Substitutions in a minibinder against the ribosomal protein uS8c

The target is small ribosomal subunit protein uS8c, a component of the small subunit of the ribosome. The binder is a minibinder of 68 residues.

Target sequence: MVRVSVLNDALKSMYNAEKRGKRQVMIRLSSKVIIKFLLVMQKHGYIGEFEYVDDHRAGKIVVELNGRLNKCGEIEPWTARLLPSRQFGYIVLTTSAGIMDHEEARRKNVGGKVLGFFY

Starting binder sequence: NNLNRKVKIKVSVEEKDGFIFIDVTYKPEGDPEEGTIFKAMKNKPGVTKETIKAKIERRIKLLIEADQ

Modelled complex:
Amino acid sequence: MVRVSVLNDALKSMYNAEKRGKRQVMIRLSSKVIIKFLLVMQKHGYIGEFEYVDDHRAGKIVVELNGRLNKCGEIEPWTARLLPSRQFGYIVLTTSAGIMDHEEARRKNVGGKVLGFFY
Amino acid sequence: NNLNRKVKIKVSVEEKDGFIFIDVTYKPEGDPEEGTIFKAMKNKPGVTKETIKAKIERRIKLLIEADQ
């Protein structure tokens, strides 16, 4: 049995929705990691606005898609060297200073574990 | 059905680096717990606290209606 992370499910949903031409996507299983990943994507213009609602009955995130997201996903360690160049996207890291893209991590002289990518 | 219930709403708006971050708490009359909304968007001409508040109030009404 293969367990799929909440982040992986969210990123797959976004990729599939963008590929199908949808203007928005709903992510039902949310976490702070997903929200922080979305903030990095939004900062670089790959998604539109997003909204998280916690009404203690059914929490969800709704993300507006703007047609700029070509692909996103989690990065497995064995594929890290095949990642797109900096001109084609961003790598998202979890560091001691928080979740950030690889450019910010370099500026802050911090390292960390690769969470995923988008381009 | 309590579609016309009074709702206490607090809205906090922060602008940073060309983006707007909106934190909302709302409590419908009679409910035991507050709900929350977080929204992140790019700042644009025409976006004001008044337009944000109006959209939030409409959004909360829809959320309460969907809960029925």

Nothing here is measured in a laboratory: the structures are predicted, and each effect is called from how a structure prediction model scores the interface.

The target site combines a helix carrying Ile35, Leu39, Gln42 and Lys43, a strand running from Glu49 to Asp54, and a loop from Asp55 to Arg57. It therefore offers greasy patches, a pair of acids (Glu49 and Glu51) and an exposed strand. In the starting model, the binder's third strand lies along that target strand, with Thr36, Phe38 and Ala40 sharing backbone hydrogen bonds with Asp54, Tyr52 and Phe50. Phe19 and Phe21, on the binder's second strand, cover the target helix. The binder's helix adds Arg59, which pairs with Glu51, Leu63 against Val53, and Asp67, which pairs with Arg57. Each variant below is compared with the parent sequence, the best design so far, and replaces it only if it is predicted to be better.

Variant 1. Phe21Met, on the second strand, is predicted to weaken binding. In the parent sequence, Phe21 rests against the target's Leu39. With methionine the model no longer settles on a reliable placement, so the new contacts cannot be read. A flexible chain may cover Leu39 less well than a flat ring. The parent sequence stays.

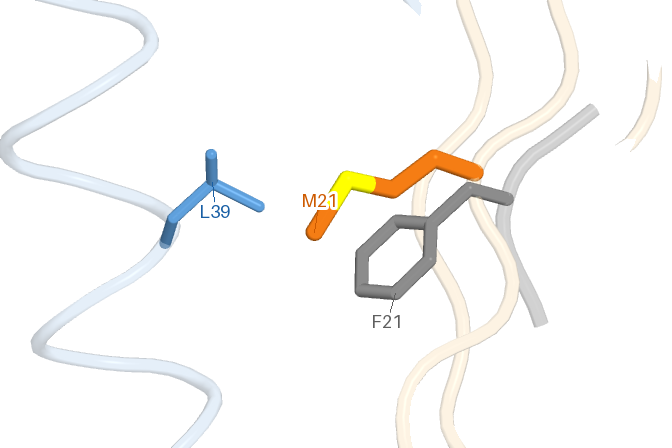
Close-up of Phe21Met, with target residue Leu39. Dashes in these pictures mark polar contacts in a single prediction; the discussion ignores those that don't recur across predictions.

Variant 2. Phe19Lys + Glu34Asp + Arg59His is expected to hurt binding badly, and the parent sequence is kept. Phe19 covers Gln42 and Lys43 of the target, the backbone of Glu34 hydrogen-bonds to His56, and Arg59 forms a salt bridge with Glu51. The variant has no dependable pose. Placing a lysine near the target's Lys43 could add repulsion, but the three substitutions cannot be separated here.

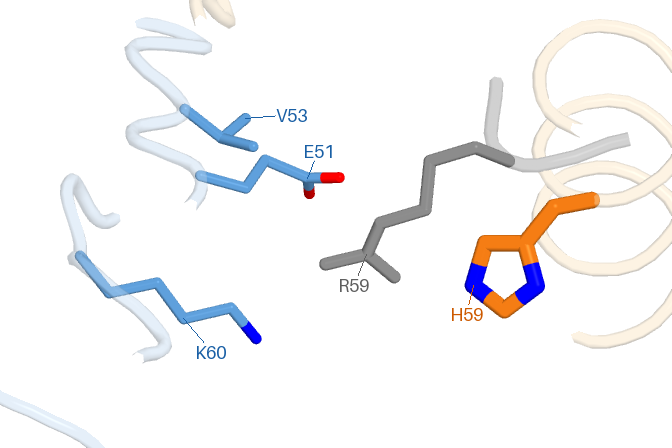
Close-up of Arg59His, laid onto the earlier design's pose, with target residues Glu51, Val53 and Lys60.

Variant 3. For Phe38Met, in the middle of the third strand, the predicted effect is strongly negative. Phe38 packs against the target's Phe50 and Tyr52 and shares backbone hydrogen bonds with Tyr52. Methionine is greasy too, yet the predicted placement becomes unreliable, which suggests that the aromatic ring matters between these aromatic neighbors. The parent sequence is unchanged.

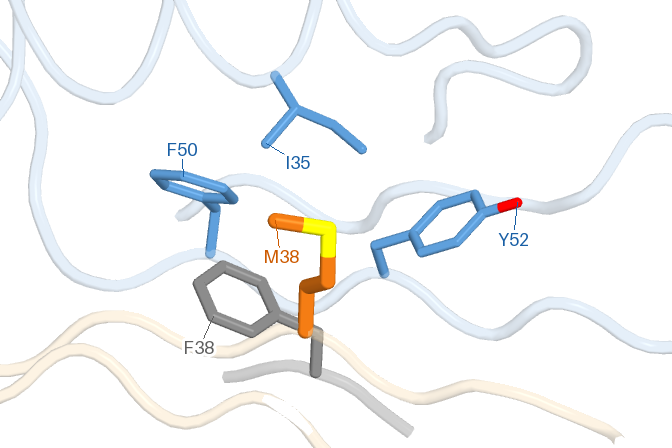
Close-up of Phe38Met, with target residues Ile35, Phe50 and Tyr52.

Variant 4. Gly35Arg + Met41Phe + Leu63Met is predicted to weaken binding greatly, so it is dropped. Gly35 only grazes the target's Asp54, and Met41 only grazes Gln42 and Glu49, while Leu63 packs firmly on Val53. Each substitution changes size or shape, and no trustworthy pose remains to show which one does the damage.

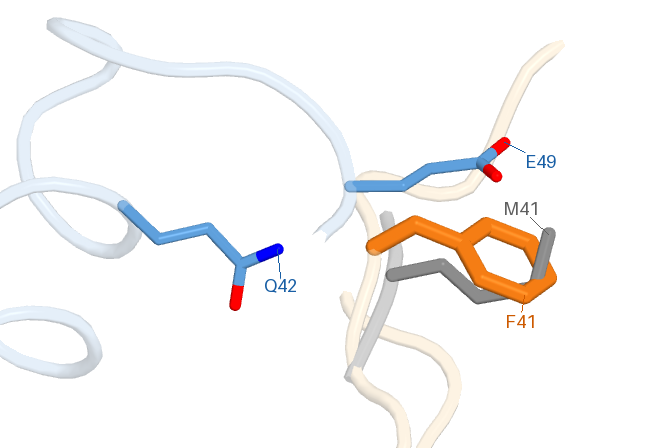
Close-up of Met41Phe, with target residues Gln42 and Glu49.

Variant 5. Lys55Arg, on the helix, is predicted to strengthen binding, and it becomes the new parent sequence. Lys55 has no lasting contact with the target, whereas Arg55 forms a salt bridge with Glu49. Both side chains are positively charged, so the likely gain is arginine's larger charged group finding a partner that lysine misses.

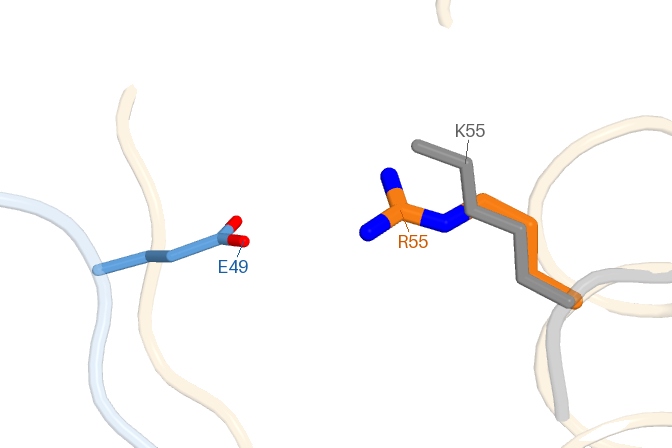
Close-up of Lys55Arg, with target residue Glu49.

Variant 6. Arg55Ile + Arg59Phe + Leu62Lys is expected to hurt binding severely, leaving the parent sequence in place. The first two substitutions remove the positive charges that pair with the target's Glu49 and Glu51. Leu62 has no steady target contact of its own. The model cannot place this variant with confidence; losing both charge pairs is a plausible cause, though Leu62Lys may contribute.

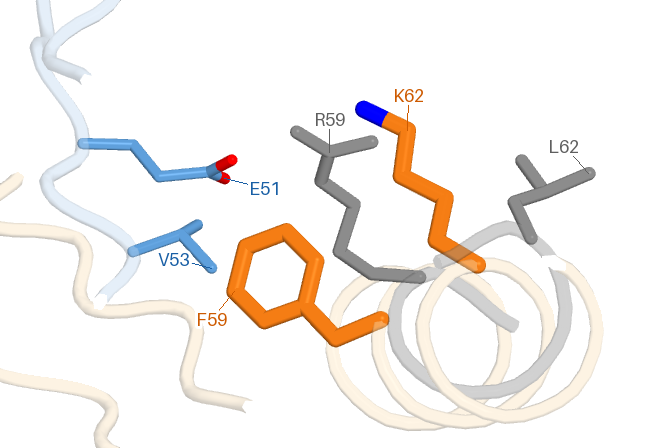
Close-up of Arg59Phe and Leu62Lys, laid onto the earlier design's pose, with target residues Glu51 and Val53.

Variant 7. With Gly35Ser, at the start of the third strand, the predicted effect is positive, and the substitution is carried forward. Gly35 merely skims Asp54, Asp55 and His56 of the target; Ser35 packs on Asp55. Nearby, Lys39 gains packing on Glu51 while Ile37 loses it. A small polar side chain probably suits this acidic, polar corner.

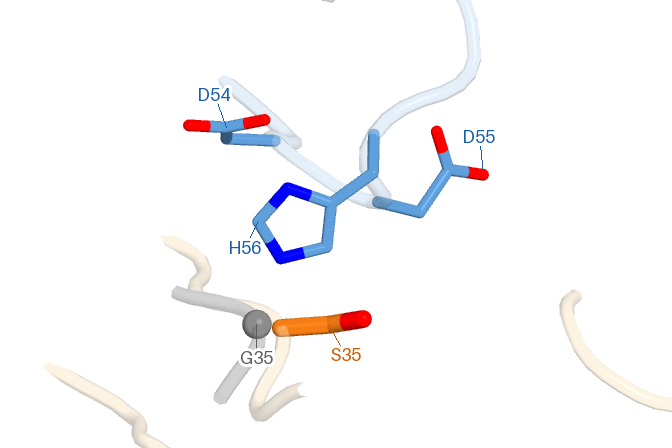
Close-up of Gly35Ser, with target residues Asp54, Asp55 and His56.

Variant 8. Ser35Leu + Arg55Tyr + Arg59Ile is predicted to weaken binding by a large margin, and the parent sequence stands. Ser35 packs on the target's Asp55, and the two arginines hold salt bridges with Glu49 and Glu51. The substitutions put a greasy side chain beside an acid and remove both positive charges. No firm pose results, and the shares of blame remain unknown.

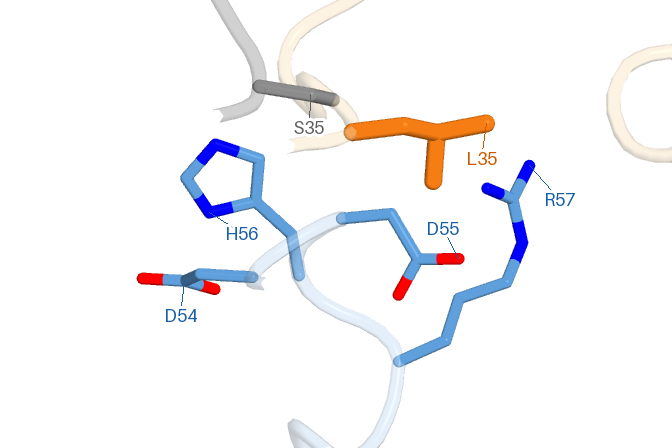
Close-up of Ser35Leu, laid onto the earlier design's pose, with target residues Asp54, Asp55, His56 and Arg57.

Variant 9. Glu33Arg, in the loop before the third strand, is expected to make little difference, so the parent sequence is retained. Glu33 both hydrogen-bonds to and packs on the target's His56. Arg33 loses the hydrogen bond but keeps the packing, which may be enough to hold the prediction level.

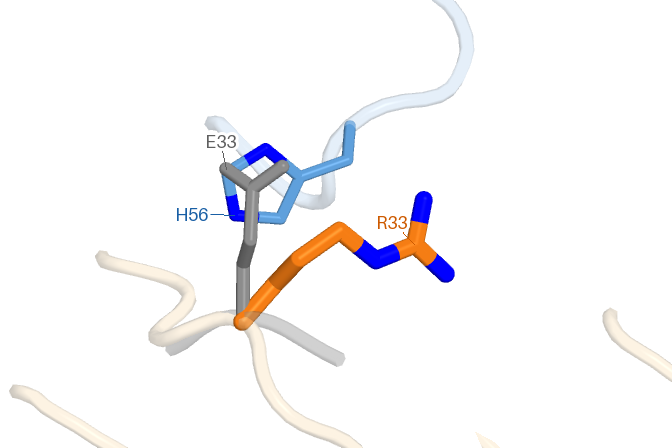
Close-up of Glu33Arg, with target residue His56.

Variant 10. Arg59Gln alone is predicted to weaken binding greatly, and it is not kept. Arg59 forms a salt bridge with the target's Glu51, although the target's Lys60, of like charge, is also close. Glutamine is polar but neutral, and the model loses its confident placement. The positive charge therefore seems to be worth more than the relief from Lys60.

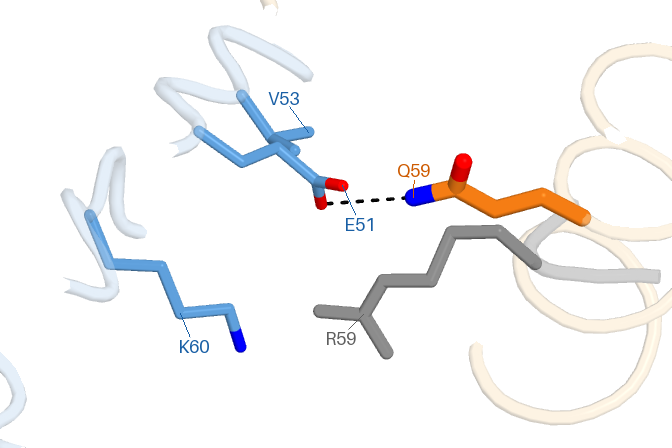
Close-up of Arg59Gln, with target residues Glu51, Val53 and Lys60.

Variant 11. Glu34Ser, in the same loop as Glu33, has a predicted effect close to neutral, and the parent sequence remains. The hydrogen bond to the target's His56 is present before and after. It comes from the binder's backbone, so the side chain can plausibly change without disturbing it.

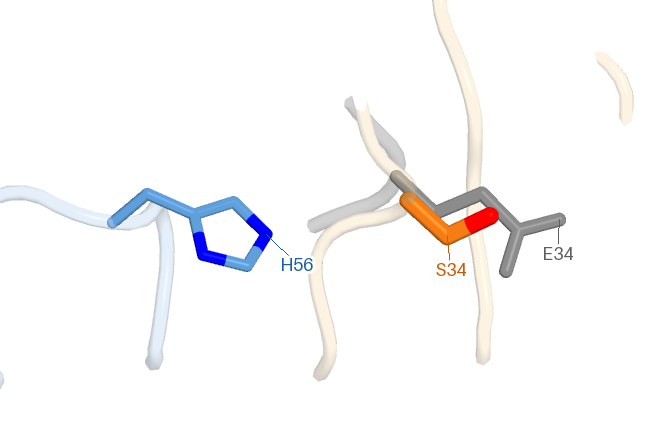
Close-up of Glu34Ser, with target residue His56.

Variant 12. Phe38Leu is expected to hurt binding severely, and the parent sequence holds. Here the model does give readable contacts: the backbone hydrogen bonds with the target's Tyr52 survive, but the packing on Ile35 and Phe50 disappears. Arg59 gains packing on Glu51, without rescuing the prediction. Leucine is probably too small to fill the space of the ring.

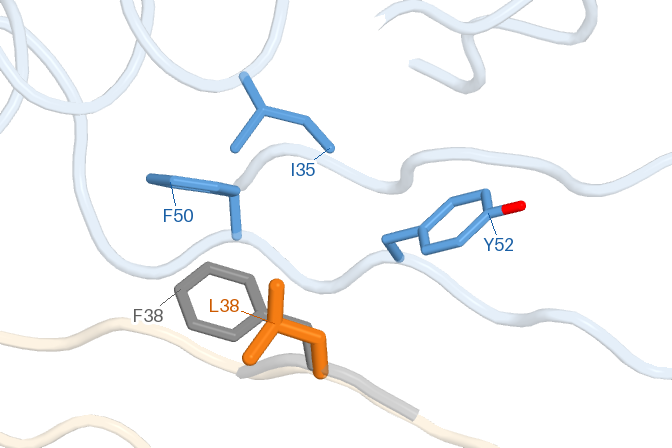
Close-up of Phe38Leu, with target residues Ile35, Phe50 and Tyr52.

Variant 13. Phe38Tyr leaves predicted binding about where it was, so the parent sequence does not change. Tyr38 keeps the packing on the target's Ile35 and Phe50 as well as the backbone hydrogen bonds with Tyr52. The aromatic ring appears to be what counts, and the added hydroxyl neither helps nor harms noticeably.

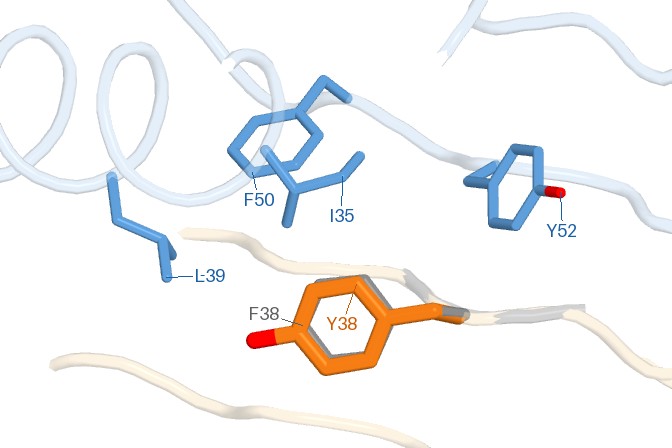
Close-up of Phe38Tyr, with target residues Ile35, Leu39, Phe50 and Tyr52.

Variant 14. Lys39Leu + Ala40Ser + Asp67Ala is predicted to strengthen binding, and all three substitutions enter the new parent sequence. Leu39 gives up salt bridges with the target's Glu49 and Glu51 but still packs on Glu51. Ser40 keeps the contacts of Ala40 and adds a hydrogen bond to Gln42. Ala67 loses the salt bridge with Arg57, but also removes a negative charge close to Asp55. The new hydrogen bond and the eased repulsion could both help; the variant does not show which substitution matters.

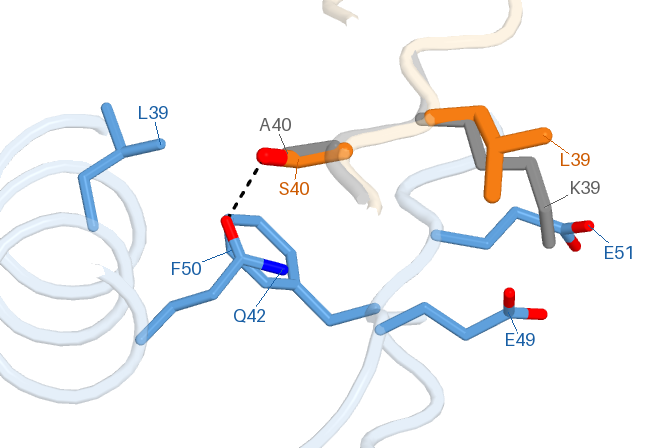
Close-up of Ala40Ser and Lys39Leu, with target residues Leu39, Gln42, Glu49, Phe50 and Glu51.

Variant 15. Ile64Glu, on the helix, is expected to hurt binding badly and is set aside. Residue 64 has no steady target contact with either side chain. Elsewhere, Leu63 loses its packing on the target's Val53, while Phe38 gains packing on Tyr52. These changes do not fully explain so large a drop; a charge may disturb the binder's own greasy interior, but the contacts cannot confirm it.

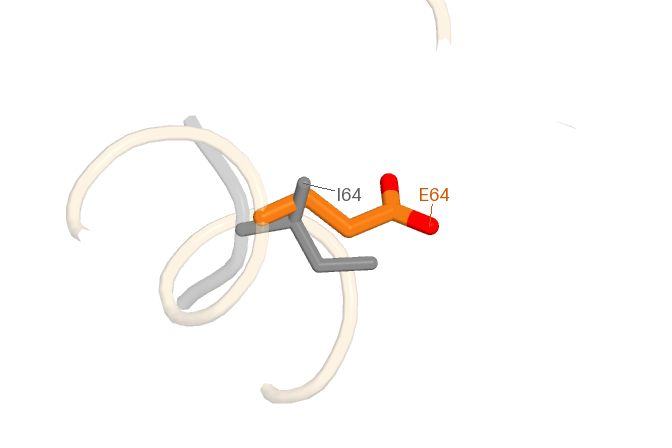
Close-up of Ile64Glu, with no target residue close enough to be drawn.

Variant 16. Glu33Arg, tried again in the newer parent sequence, is once more predicted to change little, and it is not adopted. As before, the hydrogen bond to the target's His56 goes and the packing on it stays. The loop seems to tolerate either charge here.

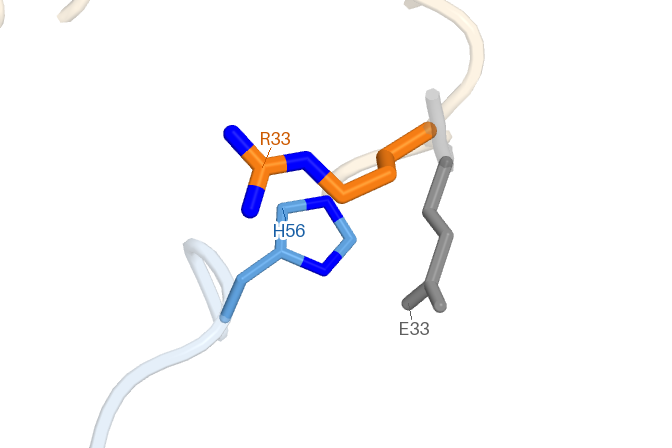
Close-up of Glu33Arg in the newer parent sequence, with target residue His56.

Variant 17. Ile37Asn, on the third strand, is predicted to weaken binding greatly, and the parent sequence is kept. Ile37 packs on the target's Glu51 and Val53. Asparagine is polar and offers less greasy surface, a likely reason that the model no longer finds a confident pose.

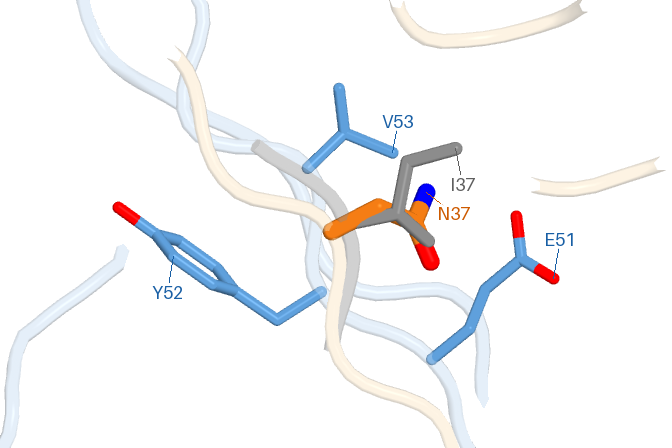
Close-up of Ile37Asn, with target residues Glu51, Tyr52 and Val53.

The best design overall is the parent sequence set by variant 14. It carries Gly35Ser, Lys39Leu, Ala40Ser, Lys55Arg and Asp67Ala, and is predicted to bind far better than the starting design.

Final binder sequence: NNLNRKVKIKVSVEEKDGFIFIDVTYKPEGDPEESTIFLSMKNKPGVTKETIKARIERRIKLLIEAAQ

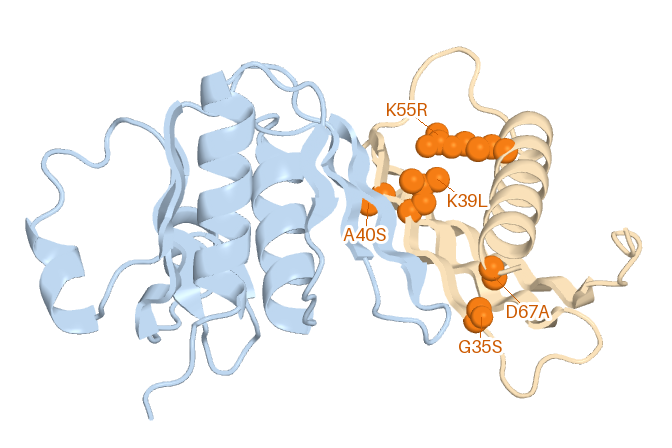
The whole final complex, with the target in pale blue, the binder in pale orange and the side chains that differ from the start as orange spheres.

What this target wants from a binder, as far as the predictions go, is a strand laid along its own strand from Phe50 to Asp54, with the right side chains around it. Position 38 calls for an aromatic ring: phenylalanine and tyrosine do equally well, while methionine and leucine fare far worse. Position 37 favors greasy isoleucine over polar asparagine, and position 21 favors phenylalanine over methionine.

The target's acids favor positive charge on the binder's helix. Arginine at 59, facing Glu51, is strongly preferred to glutamine, and arginine at 55, facing Glu49, is preferred to lysine. Near Asp55, serine at 35 is favored over glycine; larger side chains there appear only in poor combinations, so their own effect is uncertain. Leucine at 39, serine at 40 and alanine at 67 are favored as a set, not individually proven.

Positions 33 and 34, beside His56, are forgiving in the changes tried singly. The predictions advise against losing the ring at 38, the charge at 59 or the greasy side chain at 37, and against placing a negative charge at 64, even though that residue does not touch the target. Phe19 and Leu63 make sensible greasy contacts, but they are changed only alongside other residues, so their separate importance remains open.